Reshaping a minibinder against a Mycoplasmatota DUF6933 protein

A tryptophan in a surface loop is the landmark of this site on the DUF6933 domain-containing protein from Mycoplasmatota. A phenylalanine shares that stretch of chain, and a helix nearby presents an arginine and several acidic side chains. Every structure and verdict here came from prediction, with nothing measured in an assay.

The target, possibly one domain of the full protein: MHISCTKKLLDFLKPEVIEKDTDNDLFAWHANFININRKKLLILMNDLTRFCIVFYGVKKSDFKDPIFMLQKAIIIAMGTEGYDQQTVMKYVNQIKEVTYSKTKNRTLVAQLNRAVEDSWWICEDRLYNQLFQPDIANSLNNAFVGTNHWKEVHQPVVKMKEYLEML

The 65-residue starting binder: MSRSRSRFGAFLTEDVAAVIKVLFKNNPDASEEEIQRLVDSGYDKGLSKEELYAYAKEQGFKVKQ

Here is the predicted structure of the unmutated complex.
Amino acid sequence: MHISCTKKLLDFLKPEVIEKDTDNDLFAWHANFININRKKLLILMNDLTRFCIVFYGVKKSDFKDPIFMLQKAIIIAMGTEGYDQQTVMKYVNQIKEVTYSKTKNRTLVAQLNRAVEDSWWICEDRLYNQLFQPDIANSLNNAFVGTNHWKEVHQPVVKMKEYLEML
Amino acid sequence: MSRSRSRFGAFLTEDVAAVIKVLFKNNPDASEEEIQRLVDSGYDKGLSKEELYAYAKEQGFKVKQ
């Protein structure tokens, strides 16, 4: 699983950074955060589908060995959307390592930052004092987004399900 | 930060996405940030879908529905 991080997120996590070396965008994500009530609301957005997972109160130490936390966040977010458990596990079981890079795609960064701004509004009604935020993710994943220069418009929840069913 | 609920509602709908799709189709060199700023500005003013197209035209964007 590859995570393209904004500069702000890299300054917080200070991970070992590598060049993104996968062509499979279904296993590539972009990440940023905003501070809410002095805690970090972290959003990961899928590079292919724009499917989001959301964390609240994340710490730098959570990213020393993040695989289990990321797998659990994906299972919870996809389970909240009513995805078939075996289909979800086929995706999750392919996450063997986590790598980090800078961002390069201005369109993905702009869409990620929109998701972060939208989550700030969503938090008025749907933020809970817990690490995993499937209800905020549900709001983001049922929004309409554009891909392929907005030649295609979809809900991330629908498109992610379609790609997972092809695994 | 002041929370205006109208802006959030504007970006969750199929109608808003349809406007953005038209703007990108007619303005292929525009950035995601430029189109997002335009649409945000229009919805902060309370513009309808039709008024948003007129506003985009005033701002120098091509609009051919």

The binder met the target with its N-terminal segment, the loop around F11 and L12, and its second and third helices. Its I20, F24 and E32 converged on that tryptophan, target W150, while its D40 formed a salt bridge with the arginine, R114. Each mutant was compared with the parent, meaning the best design up to that point.

With L12->I/K21->Y, the modelled interface deteriorated. Binder L12 had rested against target A143, and K21, on the second helix, against V153 in a target strand. Isoleucine branches closer to the backbone and tyrosine replaces a flexible cation with a ring, but the mutant could not be placed reliably enough to say which mattered.

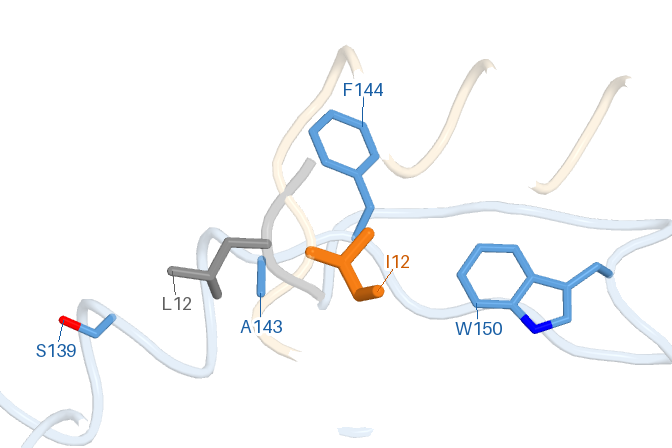
L12->I near target A143, F144 and W150, with the old side chain gray, the new one orange and target residues blue. Each close-up shows one of several predicted models, with close polar atoms joined by dashes; only those that persist from model to model count as bonds in the text.

F11->H/K21->E also made the modelled interface worse. The binder's F11 ring had lain against target R114, and histidine offered a smaller, more polar face, while glutamate reversed the charge beside V153. Either could have been costly, and no dependable arrangement emerged.

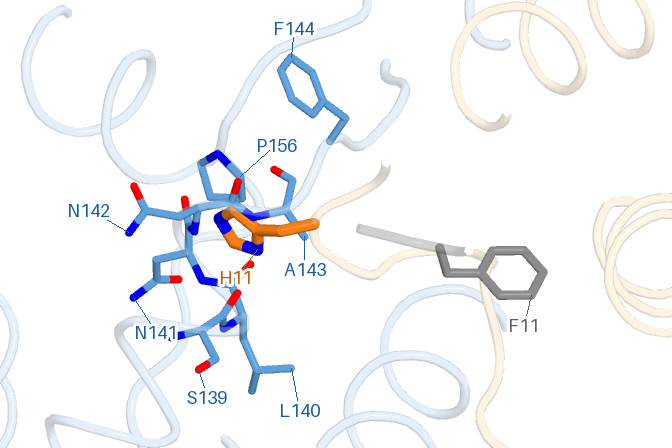
F11->H overlaid on the parent's pose, near target S139, L140, A143 and F144.

R7->N/E32->M brought a large deterioration. Binder R7 had formed a salt bridge with target E117, despite sitting near the positive R114. E32, on the third helix, had nestled against T107, A110, Q111 and W150, hydrogen bonding to the last two. Asparagine carries no charge and methionine is a poor hydrogen-bond acceptor, so both polar attachments were probably lost, though the complex was too uncertain to show it.

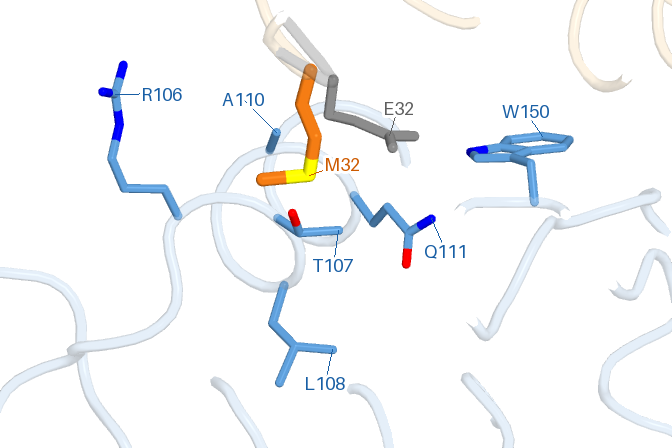
E32->M overlaid on the parent's pose, beside target T107, A110, Q111 and W150.

After R3->F/D40->Y, the modelled interface was poorer and the binder's position unresolved. Its R3 had lain along target W120, W121 and E124. Tyrosine at 40 could not reproduce the aspartate's salt bridge to R114, a plausible cost that could not be separated from that of the new phenylalanine.

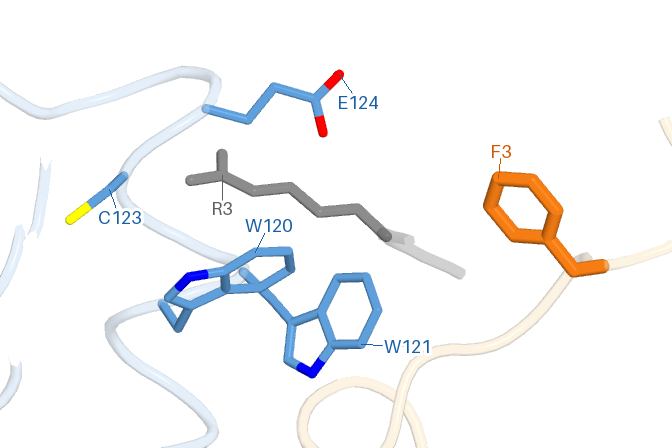
R3->F overlaid on the parent's pose, next to target W120, W121 and E124.

S2->R/F11->R left the modelled interface essentially unchanged. Binder position 2 traded a glancing contact with target W120 and W121 for one with D125. At 11, packing against R114 gave way to two positive charges in proximity, and binder F8 lost touch with W121. The contacts did not explain why this was tolerated, and the parent was retained.

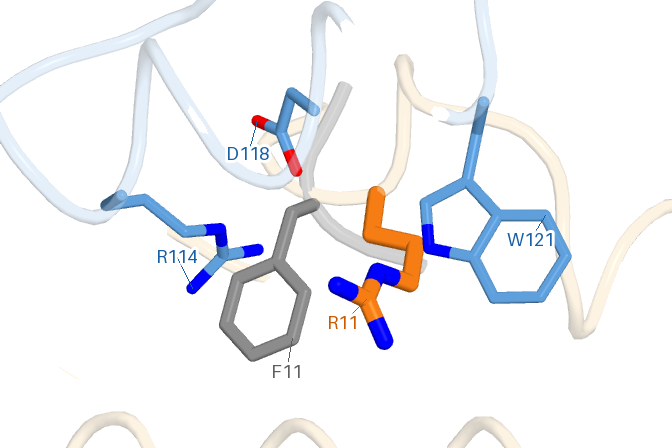
F11->R with target R114, D118 and W121.

For F11->L/K21->Y, the modelled interface deteriorated. Leucine kept the binder's loop hydrophobic but removed the ring that had met target R114, and tyrosine again replaced the lysine by V153. With no trustworthy placement, the blame could not be divided.

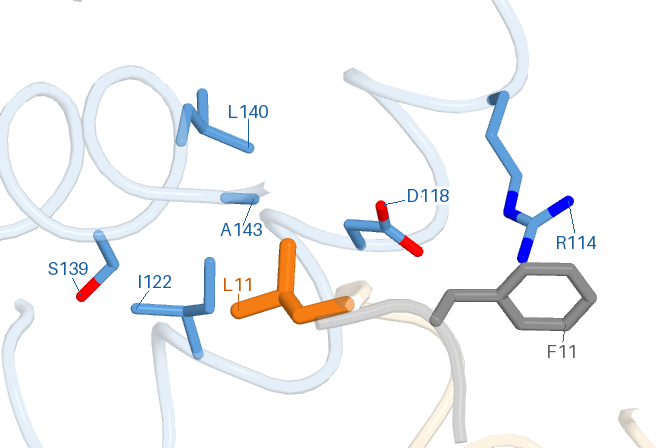
F11->L among target R114, D118, I122, S139, L140 and A143.

K21->Y/E32->D likewise fell below the parent, with its docking left uncertain. Aspartate preserved the charge at binder position 32 but was a methylene shorter, perhaps too short to reach target Q111 and W150. The accompanying tyrosine beside V153 was an equally possible culprit.

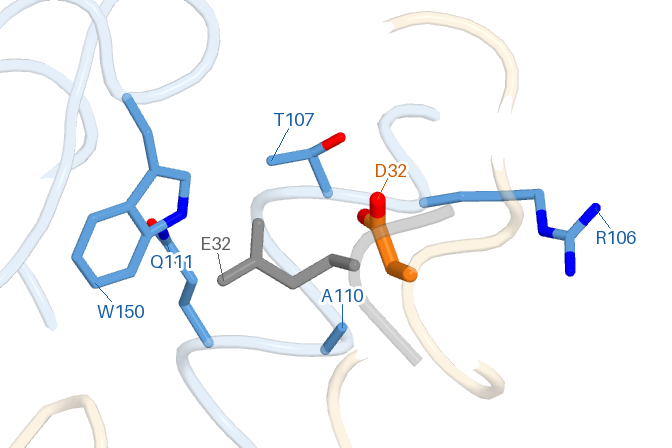
E32->D overlaid on the parent's pose, facing target T107, Q111 and W150.

The mutant S2->G/E14->W gave a much worse modelled interface. Binder S2 had only brushed target W120 and W121, whereas E14, on the second helix, had leaned on F144. An indole may have been too bulky there, or glycine may have loosened the terminus. The prediction settled on no clear complex.

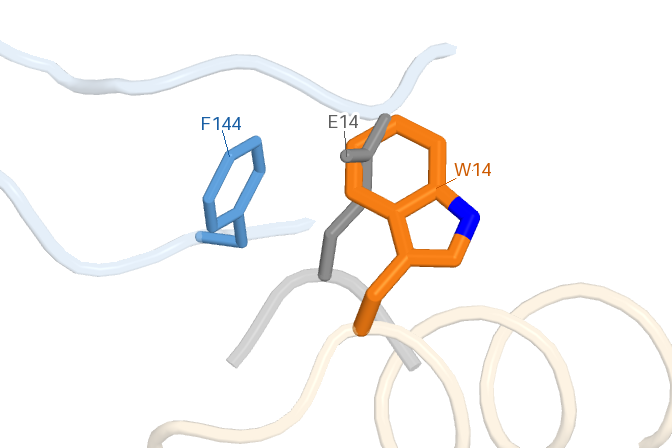
E14->W overlaid on the parent's pose, beside target F144.

With T13->S/F24->R, the modelled interface deteriorated sharply and the binder had no well-defined position. Its T13 had merely grazed target F144, but F24 had sat against W150. Exchanging that aromatic partner for a flexible, charged chain seemed the likelier cause.

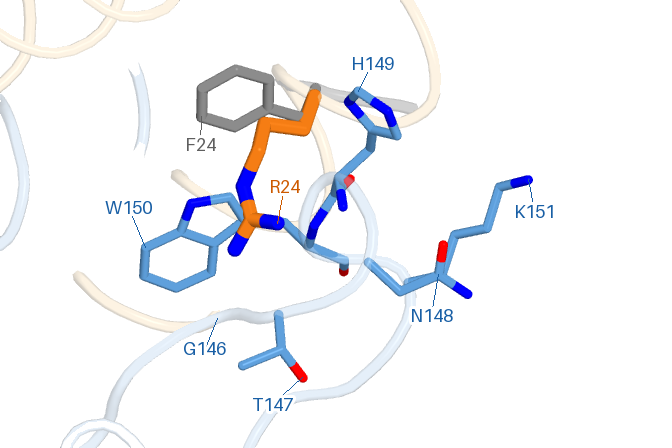
F24->R overlaid on the parent's pose, near target H149, W150 and K151.

A10->H/F11->L improved the modelled interface, and this mutant became the parent. Binder A10 had made no consistent contact, and histidine lightly touched target R114 and D118. Where F11 had lain against R114, leucine settled among D118, I122, S139, L140 and A143, a partly hydrophobic recess suited to a branched aliphatic group. Binder L12 and A17 picked up F144, although E32 lost its contacts with A110 and Q111. The same leucine had fared worse alongside K21->Y, so the partner mutation evidently mattered.

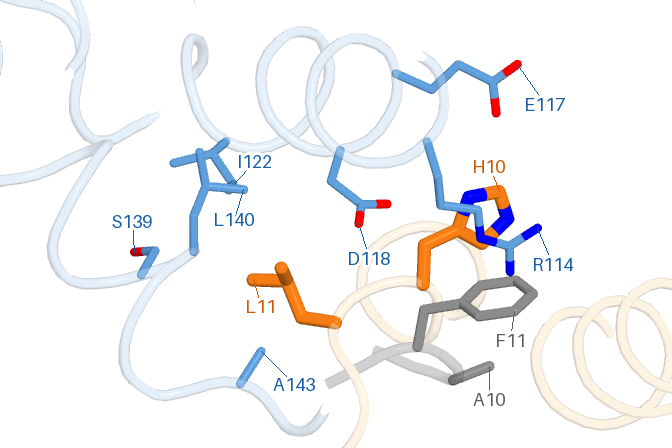
A10->H/F11->L with target R114, D118, I122, S139, L140 and A143.

On that background, L12->F/T13->S improved the modelled interface again, and both mutations were kept. Binder L12 had by then been contacting target F144 and W150. Phenylalanine instead spanned R114 and W150, preserving the main-chain hydrogen bond to F144, and its flat face plausibly suited both the guanidinium and the indole. S13 skimmed F144 as threonine had, and its presence in an improved mutant cast more suspicion on the earlier F24->R. Elsewhere, binder R7 gained contact with D125 and a backbone hydrogen bond to I122, and E32 recovered A110.

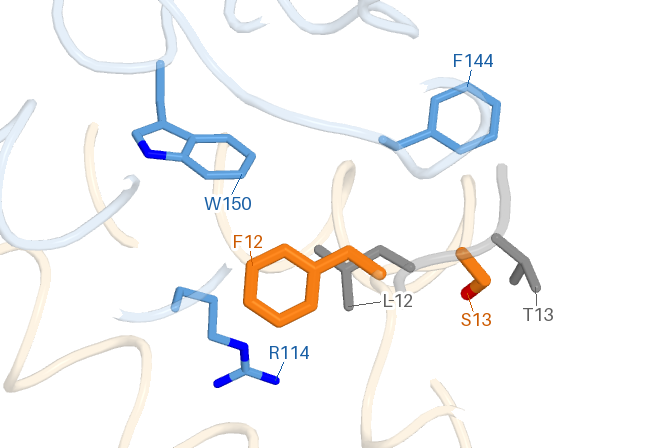
L12->F/T13->S beside target R114, F144 and W150.

Q36->S/S41->T gave a better modelled interface and was carried forward. On the binder's third helix, Q36 had pressed against target R114, which the shorter serine only grazed. Neither residue at 41 made lasting contact. Binder E32 gained packing with T107 but lost it with W150, and E33 eased away from A110. Serine may have given the arginine more room, but the contacts offered no clear explanation.

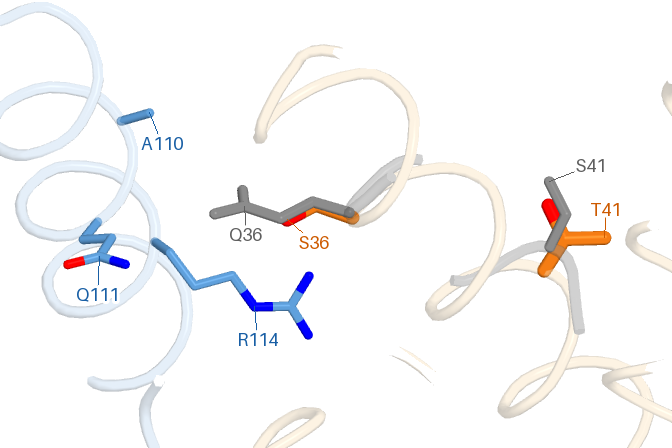
Q36->S/S41->T with target A110, Q111 and R114.

The modelled interface improved with R7->M/A30->V, which became the next parent. Binder R7 had held a salt bridge to target D125 and the backbone bond to I122, yet methionine made no persistent contact, and loop position 30 stayed clear of the target throughout. Binder S36 now hydrogen bonded to R114, while L11 slipped off L140. Any benefit was presumably indirect. R7 was thus dispensable in this background, hinting that E32->M had been the more damaging half of its earlier pair.

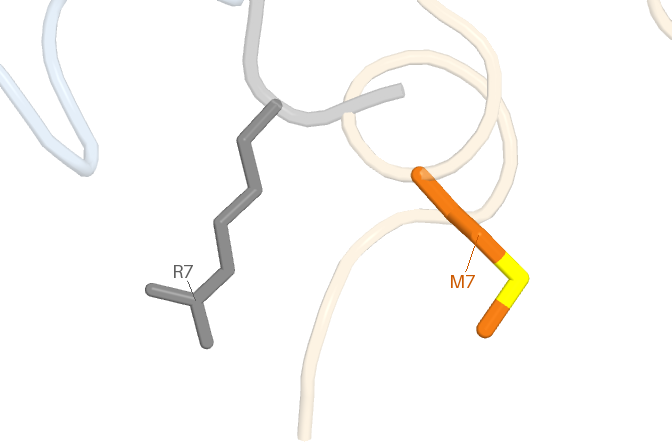
R7->M, with the old binder overlaid on the new pose and no target residue near enough to draw.

S13->L/E32->T caused a steep deterioration, leaving no credible docking. Binder S13 had been marginal to target F144, while E32 had lain against T107, A110 and Q111 and hydrogen bonded to Q111 and W150. Threonine lacks both its reach and its charge. Taken with the methionine and aspartate mutants, this suggested a need for a long hydrogen-bond acceptor, although none was tested alone.

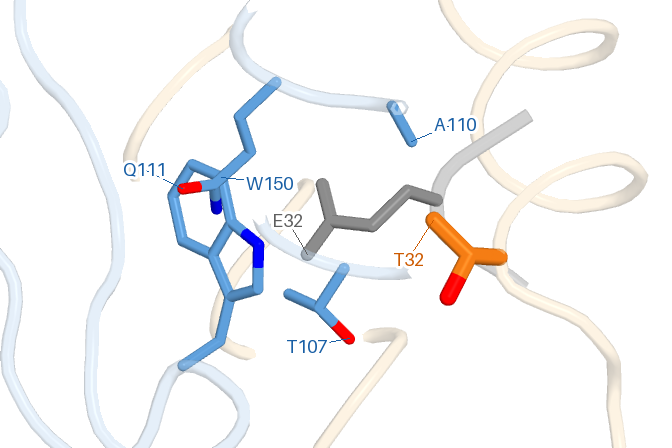
E32->T overlaid on the parent's pose, near target T107, A110, Q111 and W150.

V30->L/S36->A was far worse than the parent as well, and its orientation was indeterminate. Alanine removed the binder hydroxyl that had bonded to target R114. V30 had made no regular target contact, so the lost bond was the simpler explanation, though leucine might have disturbed the binder's own loop.

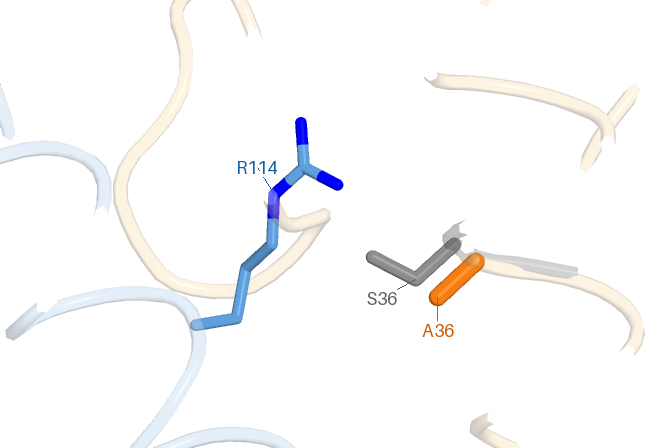
S36->A overlaid on the parent's pose, opposite target R114.

Following R5->A/F12->Q, the modelled interface deteriorated greatly. Binder R5 had paired with target E117 and lain against W121, albeit close to R114, and alanine could supply neither the charge nor the reach. Glutamine at 12 withdrew the aromatic surface between R114 and W150. Either loss could account for the failure to find a convincing complex.

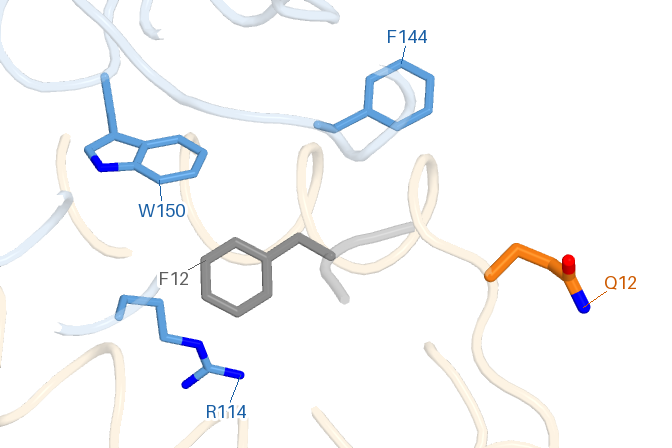
F12->Q overlaid on the parent's pose, with target R114, F144 and W150.

K21->Y/P28->R produced a much poorer modelled interface, with no secure placement. In this parent, binder K21 both touched target V153 and hydrogen bonded to the backbone of K151, a geometry a rigid tyrosine would struggle to copy. P28 had just brushed H149, but replacing proline could also have reshaped that binder loop.

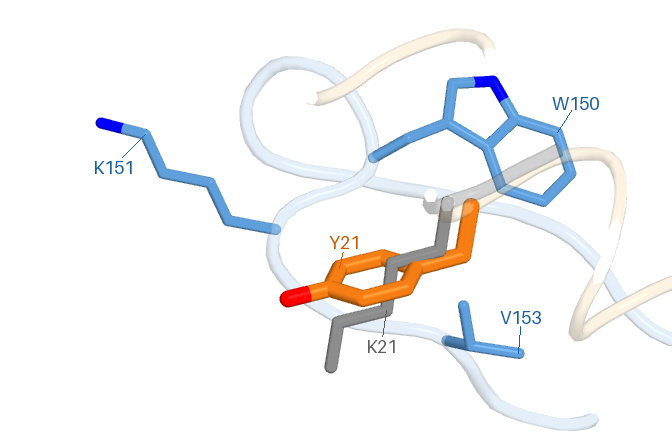
K21->Y overlaid on the parent's pose, alongside target W150, K151 and V153.

With I20->Y/E33->L, the modelled interface suffered badly. Binder I20 had fitted against target W150, while E33 had made only slight contact with A110. A longer, hydroxyl-bearing ring may have crowded the tryptophan, but the mutant's position was too doubtful to confirm this or to clear the leucine.

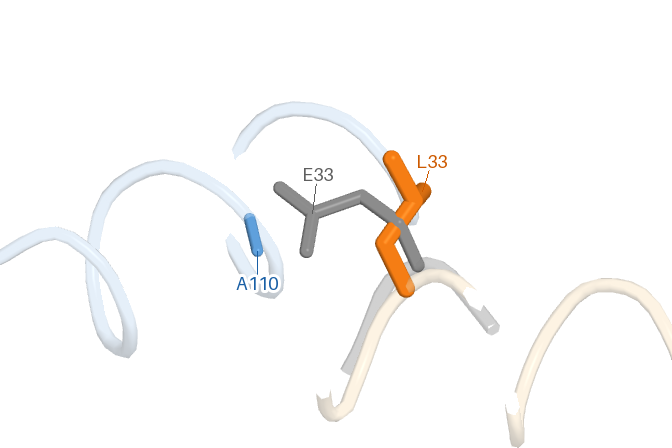
E33->L overlaid on the parent's pose, close to target A110.

F12->I/K21->Y led to a large deterioration and an ill-defined complex. Isoleucine lacked the binder ring's broad face for target R114 and W150, and tyrosine displaced the lysine that had bonded to the K151 backbone. Both mutants with isoleucine at 12 also carried this tyrosine, so the case against isoleucine remained open.

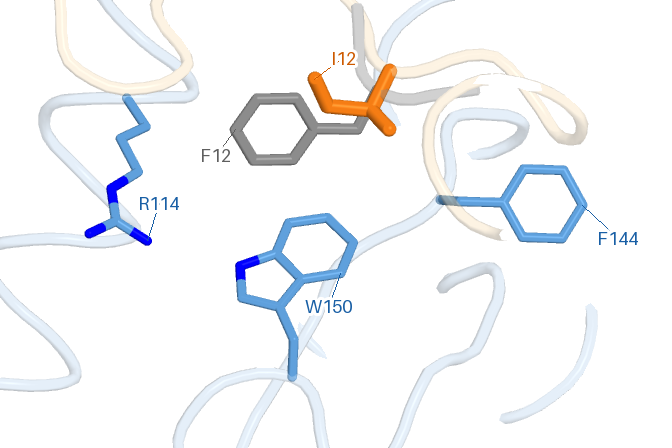
F12->I with target R114, F144 and W150.

The best design overall carried R7->M/A10->H/F11->L/L12->F/T13->S/A30->V/Q36->S/S41->T. Its modelled interface was far better than the starting one and was predicted with confidence.

Its sequence: MSRSRSMFGHLFSEDVAAVIKVLFKNNPDVSEEEISRLVDTGYDKGLSKEELYAYAKEQGFKVKQ

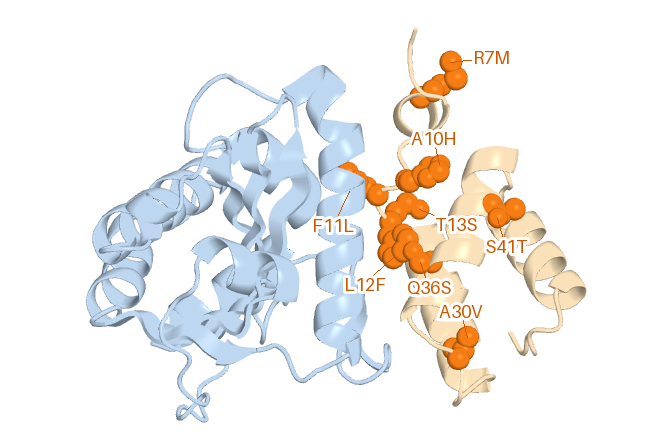
The final complex, with the target pale blue, the binder pale orange and side chains that differ from the start shown as orange spheres.

The predictions favored a binder that surrounds target W150 and R114, although every mutation came paired and the individual preferences remain inferences. Around W150, they favored a compact hydrophobe at binder position 20, phenylalanine at 24, and glutamate at 32 reaching both the indole and Q111. In the binder's loop, leucine at 11 suited the recess by I122 and A143, while phenylalanine at 12 bridged W150 and R114, its backbone bonded to F144. Binder E14 and A17 also lay against F144.

Target R114 was best met by the backbone of binder H10, a small hydroxyl at 36 and a carboxylate at 40. At the edges, the favored design kept R5 for target E117 and W121, and K21 for V153 and the K151 backbone. The changes to avoid, as far as these predictions went, were shortening or neutralizing E32, putting large rings at 14, 20 or 40, replacing the rings at 12 or 24 with polar chains, and removing the hydroxyl at 36. Every mutant that replaced K21 also had a poorer modelled interface, whatever its partner mutation.